Fitting a minibinder to a Lysobacter DUF4424 protein

How does a small protein grip a surface that mixes exposed backbone, greasy side chains and positive charge? That is the problem posed by this site on a DUF4424 domain-containing protein from Lysobacter.

Target sequence: MSSPVPVPTADSARTTVRGQAATIEVEMGYDAGRRSVEVRYRLRNNDKTQALAVFDRGNRHEVSIGRQPLGAIAAPTWKGMGEEVELFHIAAPLPNPRPISLPSPLALELAAGAEMSGAFKFGLVGAVAPKRLRWCLGVLPWQAPYFDSPTATDAGQIWRASFAAANEQERLCTPWYDVAKAVFLP

Starting binder sequence: MEIKKLADGKDFVKAEVKLPGLEKTYIILVPKEKGANTIFVENPDDEALKLLVKYRKEILKRLL

In silico complex, binder last:
Amino acid sequence: MSSPVPVPTADSARTTVRGQAATIEVEMGYDAGRRSVEVRYRLRNNDKTQALAVFDRGNRHEVSIGRQPLGAIAAPTWKGMGEEVELFHIAAPLPNPRPISLPSPLALELAAGAEMSGAFKFGLVGAVAPKRLRWCLGVLPWQAPYFDSPTATDAGQIWRASFAAANEQERLCTPWYDVAKAVFLP
Amino acid sequence: MEIKKLADGKDFVKAEVKLPGLEKTYIILVPKEKGANTIFVENPDDEALKLLVKYRKEILKRLL
Repeated sequence: MSSPVPVPTADSARTTVRGQAATIEVEMGYDAGRRSVEVRYRLRNNDKTQALAVFDRGNRHEVSIGRQPLGAIAAPTWKGMGEEVELFHIAAPLPNPRPISLPSPLALELAAGAEMSGAFKFGLVGAVAPKRLRWCLGVLPWQAPYFDSPTATDAGQIWRASFAAANEQERLCTPWYDVAKAVFLP
Repeated sequence: MEIKKLADGKDFVKAEVKLPGLEKTYIILVPKEKGANTIFVENPDDEALKLLVKYRKEILKRLL
């Protein structure tokens, strides 16, 4: 009996999401033995003249308390803990109740027509594996009133965003990823 | 194994854990919902995941 090398089905786990402001190519894989999901992405700003804010850089509170370096790709937030888990890199709205230290979203400025790439890994160490995973990335074409406090980092210009960006951003969401089949669903 | 609670929110506990034999620390999030029995971990590596599987129940007991 010849046992072929088990090929992770990572090549069948690529999808392209074509949004209004941006196009993103996403590779997603779940490793059941390690109980983690890994996501790699490449994002292109579709606009030829206007910069794009990319909300994968976390929030000001986490940076201010030293939990995340400014400009690093943040860990995602999540929704769900059973069969379906959604992961988010988005401009989060102002929490209710309002916290004392405001977690203003941070954005990477992506120049007109430019591309960027990122990756993250997230562990889901529970009794059972999820059945389906989805990831959403928030983007917003540049609107000066939403952004202030620019800081240059190795990743580029990082801006503090208004909480109002949460209502204005476009969410680029993958289809559901079927963990057992290792494919994105239609 | 050392665990430092970073936040004790209404829906989850966030903590920093130093796992036996590893130099790096890891950020974990433990949902408070009964029956969840899950540790979410940010930016894990393979060794951390193996140890989190091994120590899952102990970590949940210490944080919840």

The 64-residue binder lays its fourth strand along the target's Lys121 to Val125, with its helix beside the target's Arg34 and Arg35. All structures and outcomes here come from building and judging computer models, not from measurement. Each round alters only the binder and is compared with the best design so far.

1. Problem: Glu42, on the binder's fourth strand, rests against the target's Ala75. What does arginine in place of Glu42 do? Solution: The variant is predicted to bind worse and is set aside. It finds no reliable placement, but a positive charge may be unwelcome near the target's Arg67.

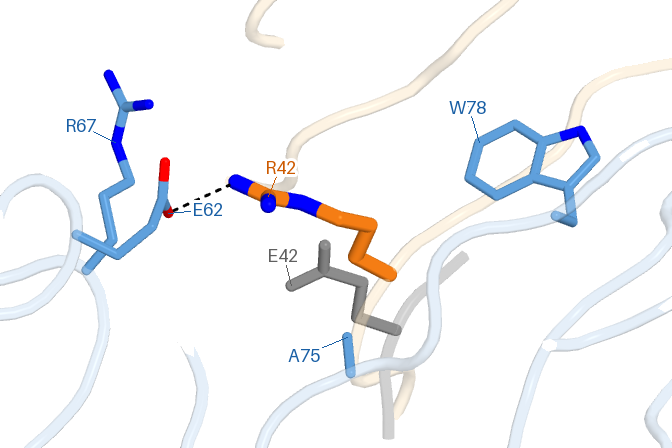
Arginine in place of Glu42 near target Glu62, Arg67, Ala75 and Trp78, with the old side chain gray, the new one orange and target residues blue. Here and below, any dashes link polar atoms that lie close in one sampled model; the discussion ignores those that don't recur across predictions.

2. Problem: Pro31, on the third strand, touches target Met81, while Pro44, in a loop, meets target Lys121 and Phe122. What follows from phenylalanine in place of Pro31 and arginine in place of Pro44? Solution: The modelled interaction gets much weaker, with no dependable docking. Lost rigidity or added bulk could be responsible, at either position.

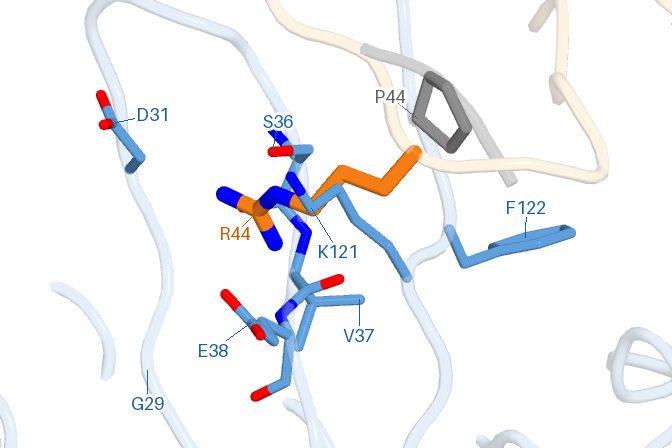
Arginine in place of Pro44, overlaid on the earlier pose, near target Ser36, Lys121 and Phe122.

3. Problem: Loop residue Asn37 only grazes target Val125, Gly126 and Ala127. How about methionine in place of Asn37, with aspartate in place of Pro44 beside target Lys121 and Phe122? Solution: This pair comes out behind in the prediction, its position uncertain. Both variants lacking Pro44 lose, hinting that its ring shapes the loop, though neither isolates it.

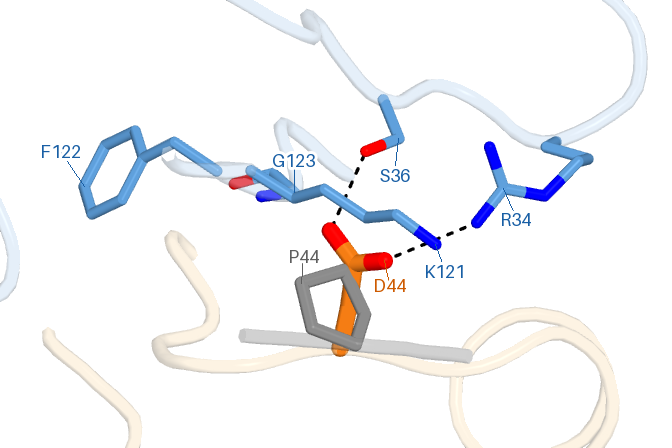
Aspartate in place of Pro44, near target Arg34, Lys121 and Phe122.

4. Problem: Loop residue Asn43 makes a backbone hydrogen bond with target Lys121, and Leu49, in the helix, leans on target Arg34. What happens with tyrosine in place of Asn43 and phenylalanine in place of Leu49? Solution: The design scores below the start. No trustworthy arrangement emerges, so the contacts cannot say which ring is responsible.

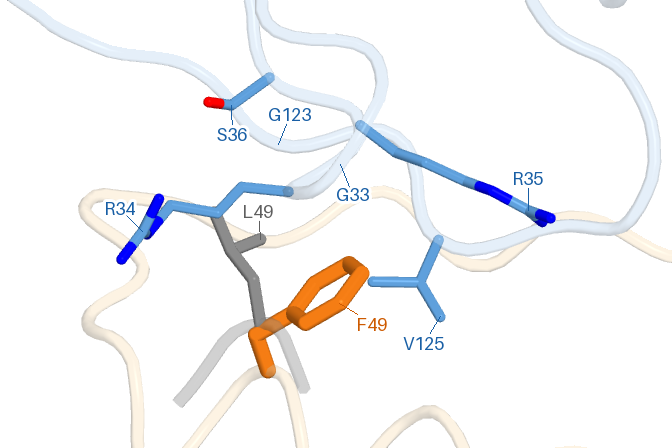
Phenylalanine in place of Leu49, near target Arg34, Arg35 and Val125.

5. Problem: Phe12, on the second strand, lies against target Trp78. Does isoleucine in place of Phe12 matter? Solution: The prediction is essentially unchanged, and Phe12 stays. Isoleucine reaches the same tryptophan, suggesting that this hydrophobic contact need not be aromatic.

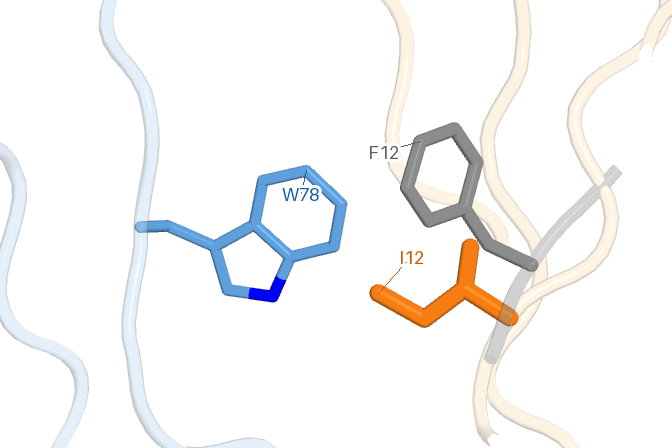
Isoleucine in place of Phe12, beside target Trp78.

6. Problem: Leu49 sits where the helix meets target Arg34. What does tyrosine in place of Leu49 do alone? Solution: It is expected to hurt badly. The binder no longer settles convincingly, perhaps because a rigid ring cannot fit the space that leucine occupies.

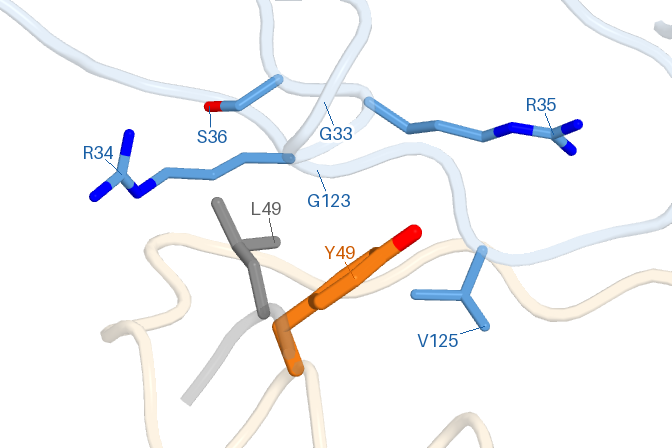
Tyrosine in place of Leu49, near target Arg34, Ser36 and Val125.

7. Problem: Ile39, on the fourth strand, pairs its backbone with target Val125, and the helix's Val53 touches target Arg35. What of arginine in place of Ile39 and glutamate in place of Val53? Solution: Predicted binding is worse, and the pose is unresolved. Charges may disturb packing between the strand and helix, but the two effects cannot be separated.

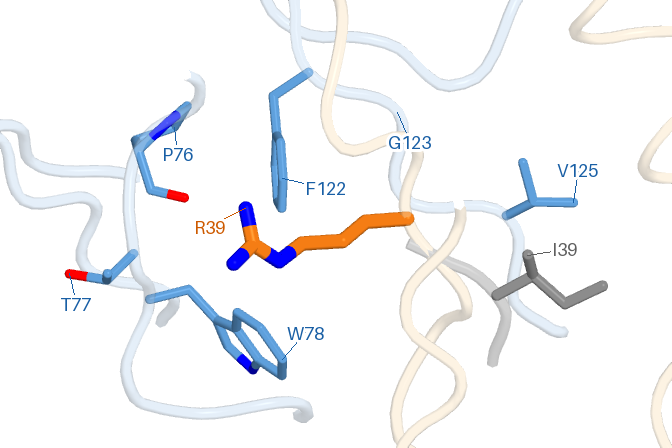
Arginine in place of Ile39, overlaid on the earlier pose, near target Trp78, Gly123 and Val125.

8. Problem: Phe40, on the fourth strand, nestles among target Trp78, Phe122 and Leu124. How does tyrosine in place of Phe40 fare? Solution: It scores below the start, without a clear binding geometry. The added hydroxyl probably pays a price for leaving water to enter greasy surroundings.

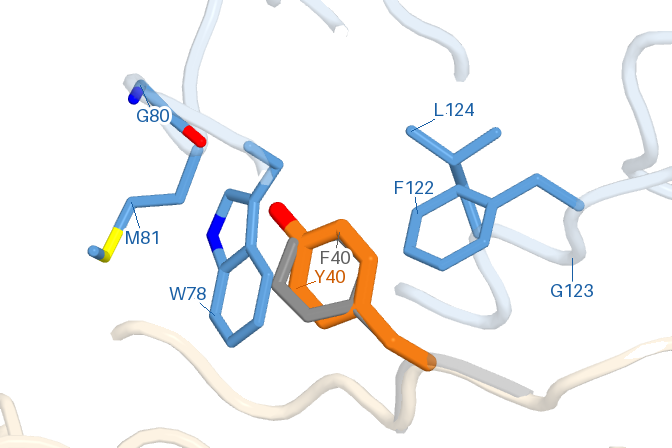
Tyrosine in place of Phe40, overlaid on the earlier pose, among target Trp78, Phe122 and Leu124.

9. Problem: Thr38, early in the fourth strand, contacts target Gly126. What comes of glutamine in place of Thr38? Solution: The modelled interaction gets much stronger, making this the best design so far. Gln38 hydrogen-bonds to the backbone of target Met81, Val125 and Gly126 and lies against Leu124 and Gly126, so longer reach is the likely advantage. Elsewhere, binder Asn37 gains a backbone bond with target Ala127, and binder Pro31 and Val53 meet target Trp78 and Val125, respectively. Binder Ile27 eases away from target Arg67.

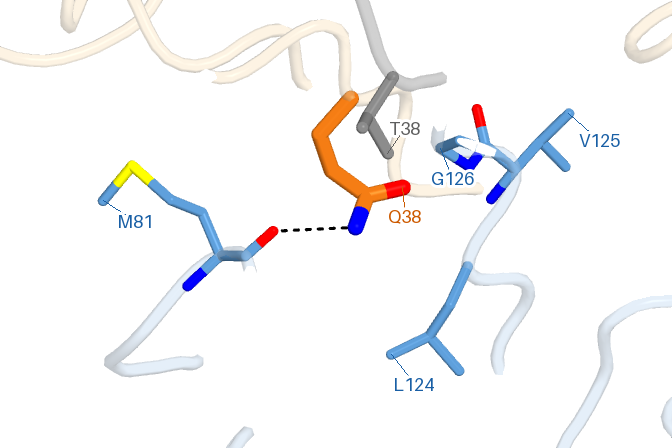
Glutamine in place of Thr38, with target Met81, Leu124, Val125 and Gly126.

10. Problem: Ile27, on the third strand, now only brushes target Arg67. What does glutamine in place of Ile27 change? Solution: The variant comes out far behind in the prediction. Gln27 brushes the same arginine, while binder Pro31 loses target Trp78. The local contacts do not explain so large a drop; isoleucine may support the binder's own sheet.

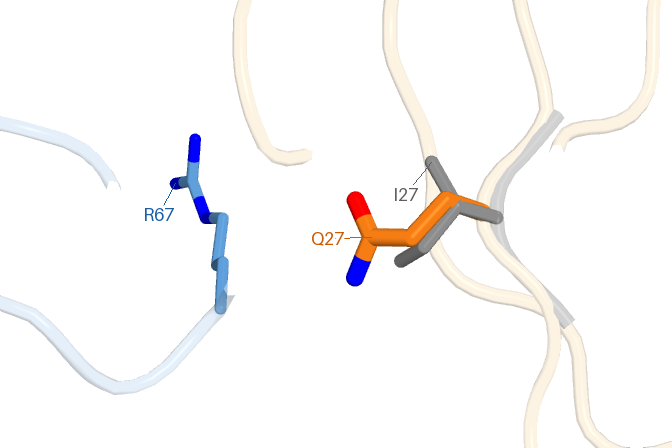
Glutamine in place of Ile27, beside target Arg67.

11. Problem: Gln38 bonds to the target's backbone and presses on its Leu124 and Gly126. What happens with methionine in place of Gln38? Solution: It is predicted to bind better and is carried forward. Met38 lies along target Leu124, Val125 and Gly126. The side-chain hydrogen bonds disappear, as do binder Asn37's bond to target Ala127 and the contacts of binder Phe40 and Val53 with target Val85 and Val125. Flexible nonpolar packing, with no amide to strip of water, apparently outweighs these losses.

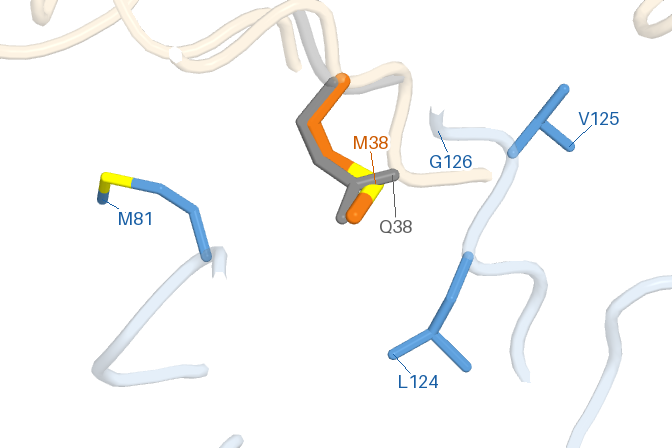
Methionine in place of Gln38, with target Met81, Leu124, Val125 and Gly126.

12. Problem: With Met38 installed, what does phenylalanine in place of Leu49, the helix's contact with target Arg34, do by itself? Solution: It scores far below the best design so far and cannot be placed reliably. Since tyrosine also loses here, ring bulk is a likelier cause than the hydroxyl.

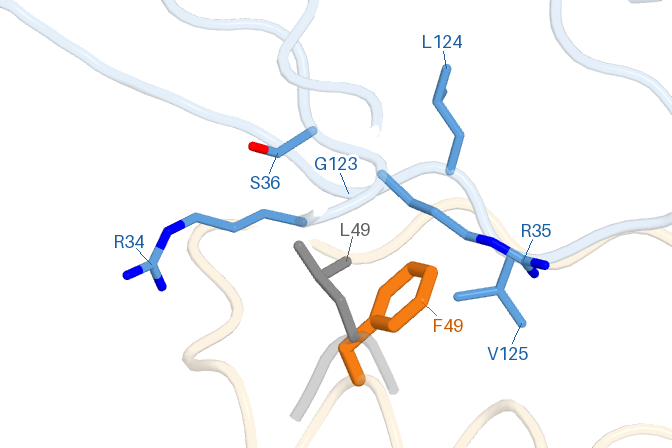
Phenylalanine in place of Leu49, near target Arg34, Arg35, Leu124 and Val125.

13. Problem: On the second strand, Phe12 touches target Trp78 and Glu16 skims target Arg67. What about isoleucine in place of Phe12 with glutamine in place of Glu16? Solution: Together they are expected to hurt. Ile12 keeps its contact, while Gln16 has no steady partner. Round 5 points suspicion toward the lost negative charge, although that round uses a different background.

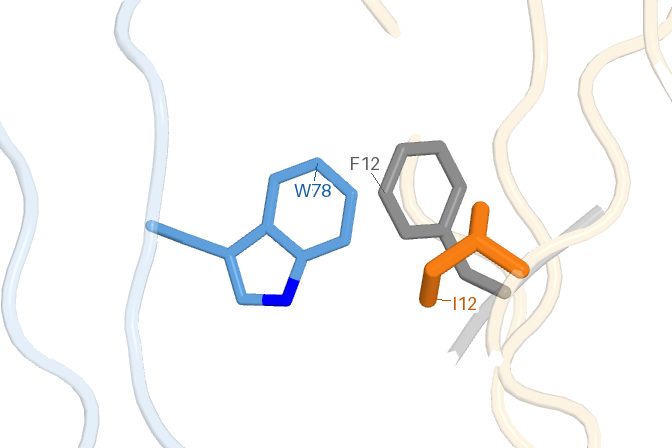
Isoleucine in place of Phe12, next to target Trp78.

14. Problem: Met38 spans target Leu124, Val125 and Gly126. How does valine in place of Met38 compare? Solution: The modelled interaction gets far weaker. Valine touches the same residues, so the identity of its partners is no explanation. Short and branched near the backbone like threonine, it probably fills the space less well.

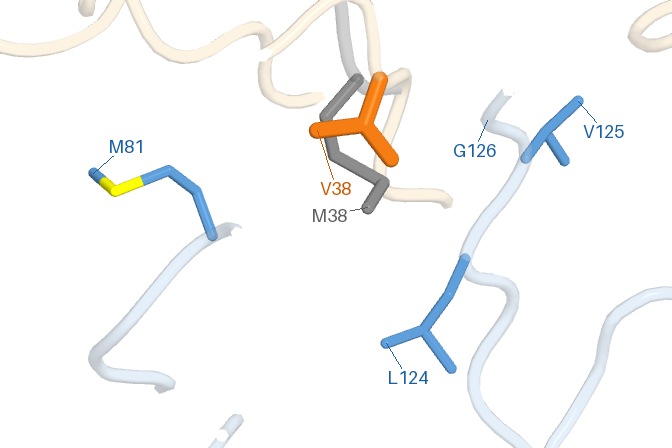
Valine in place of Met38, with target Met81, Leu124, Val125 and Gly126.

15. Problem: Leu29, on the third strand, now scarcely reaches target Trp78, and Asn43 only grazes target Ala75 and Lys121. What follows from serine in place of Leu29 and tryptophan in place of Asn43? Solution: The pair comes out ahead in the prediction, and both are kept. Ser29 meets target Trp78, while Trp43 covers target Ile73, Ala74, Ala75 and Phe120 and bonds through its backbone to Lys121. Binder Asn37 regains its bond to target Ala127, though binder Leu6 leaves target Arg67 and binder Lys14 loses its salt bridge to target Glu62. The broad indole plausibly contributes, but neither substitution is tested alone.

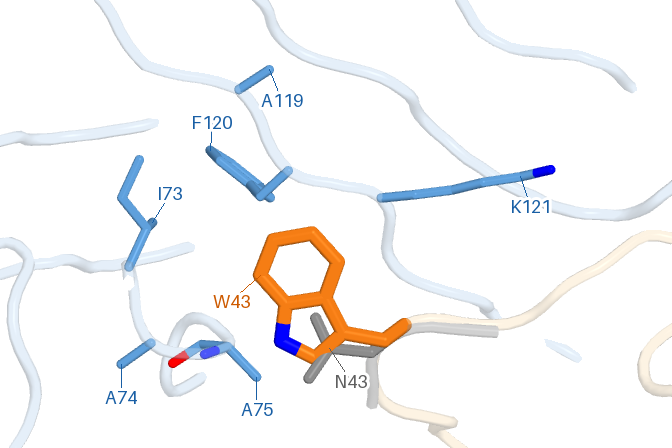
Tryptophan in place of Asn43, with target Ile73, Ala74, Ala75, Phe120 and Lys121.

16. Problem: Trp43 rests on target Ile73, Ala74, Ala75 and Phe120. What does methionine in place of Trp43 do? Solution: The design is predicted to bind worse, so tryptophan stays. Met43 keeps target Ile73, Phe120 and the backbone bond to Lys121 but misses both alanines, and binder Asn37 loses its bond to target Ala127. This suggests that the ring's breadth matters.

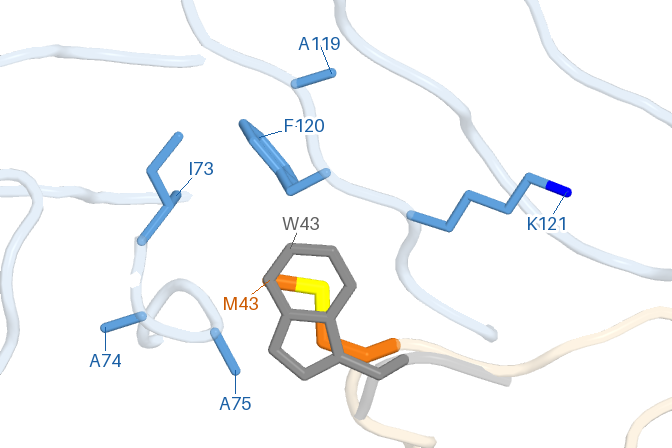
Methionine in place of Trp43, with target Ile73, Ala74, Ala75, Phe120 and Lys121.

The best design overall comes from round 15 and carries Ser29, Met38 and Trp43. It is predicted to bind far better than the start, with a confidently modelled interface.

Final binder sequence: MEIKKLADGKDFVKAEVKLPGLEKTYIISVPKEKGANMIFVEWPDDEALKLLVKYRKEILKRLL

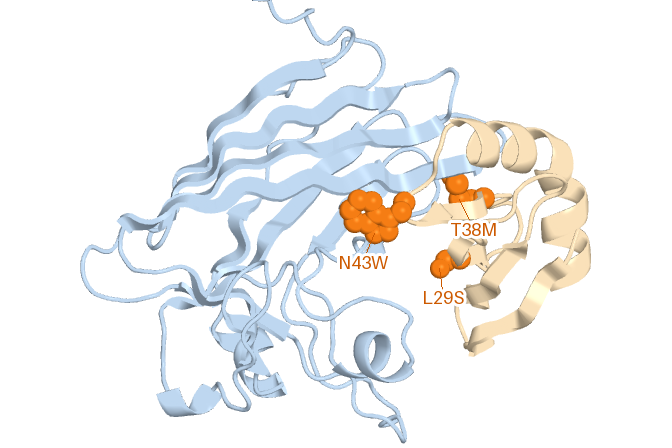
The whole final complex, with the target pale blue, the binder pale orange and side chains that differ from the start as orange spheres.

What, then, does this target want? The predictions favor a strand whose backbone pairs with the target's, joining binder positions 37, 39, 41 and 43 to target Ala127, Val125, Gly123 and Lys121. Along it they favor a long, flexible side chain at 38, preferably methionine, phenylalanine at 40 in the greasy patch around target Trp78, and broad tryptophan at 43 over target Ile73 to Ala75 and Phe120.

They also favor keeping Ile27, Glu42 and Leu49 in the binder and, less certainly, Pro44 and Glu16. Serine is acceptable at 29, with no separate benefit established. They disfavor short branched residues at 38, aromatic rings at 49, a hydroxyl on the ring at 40, arginine at 42 and glutamine at 27.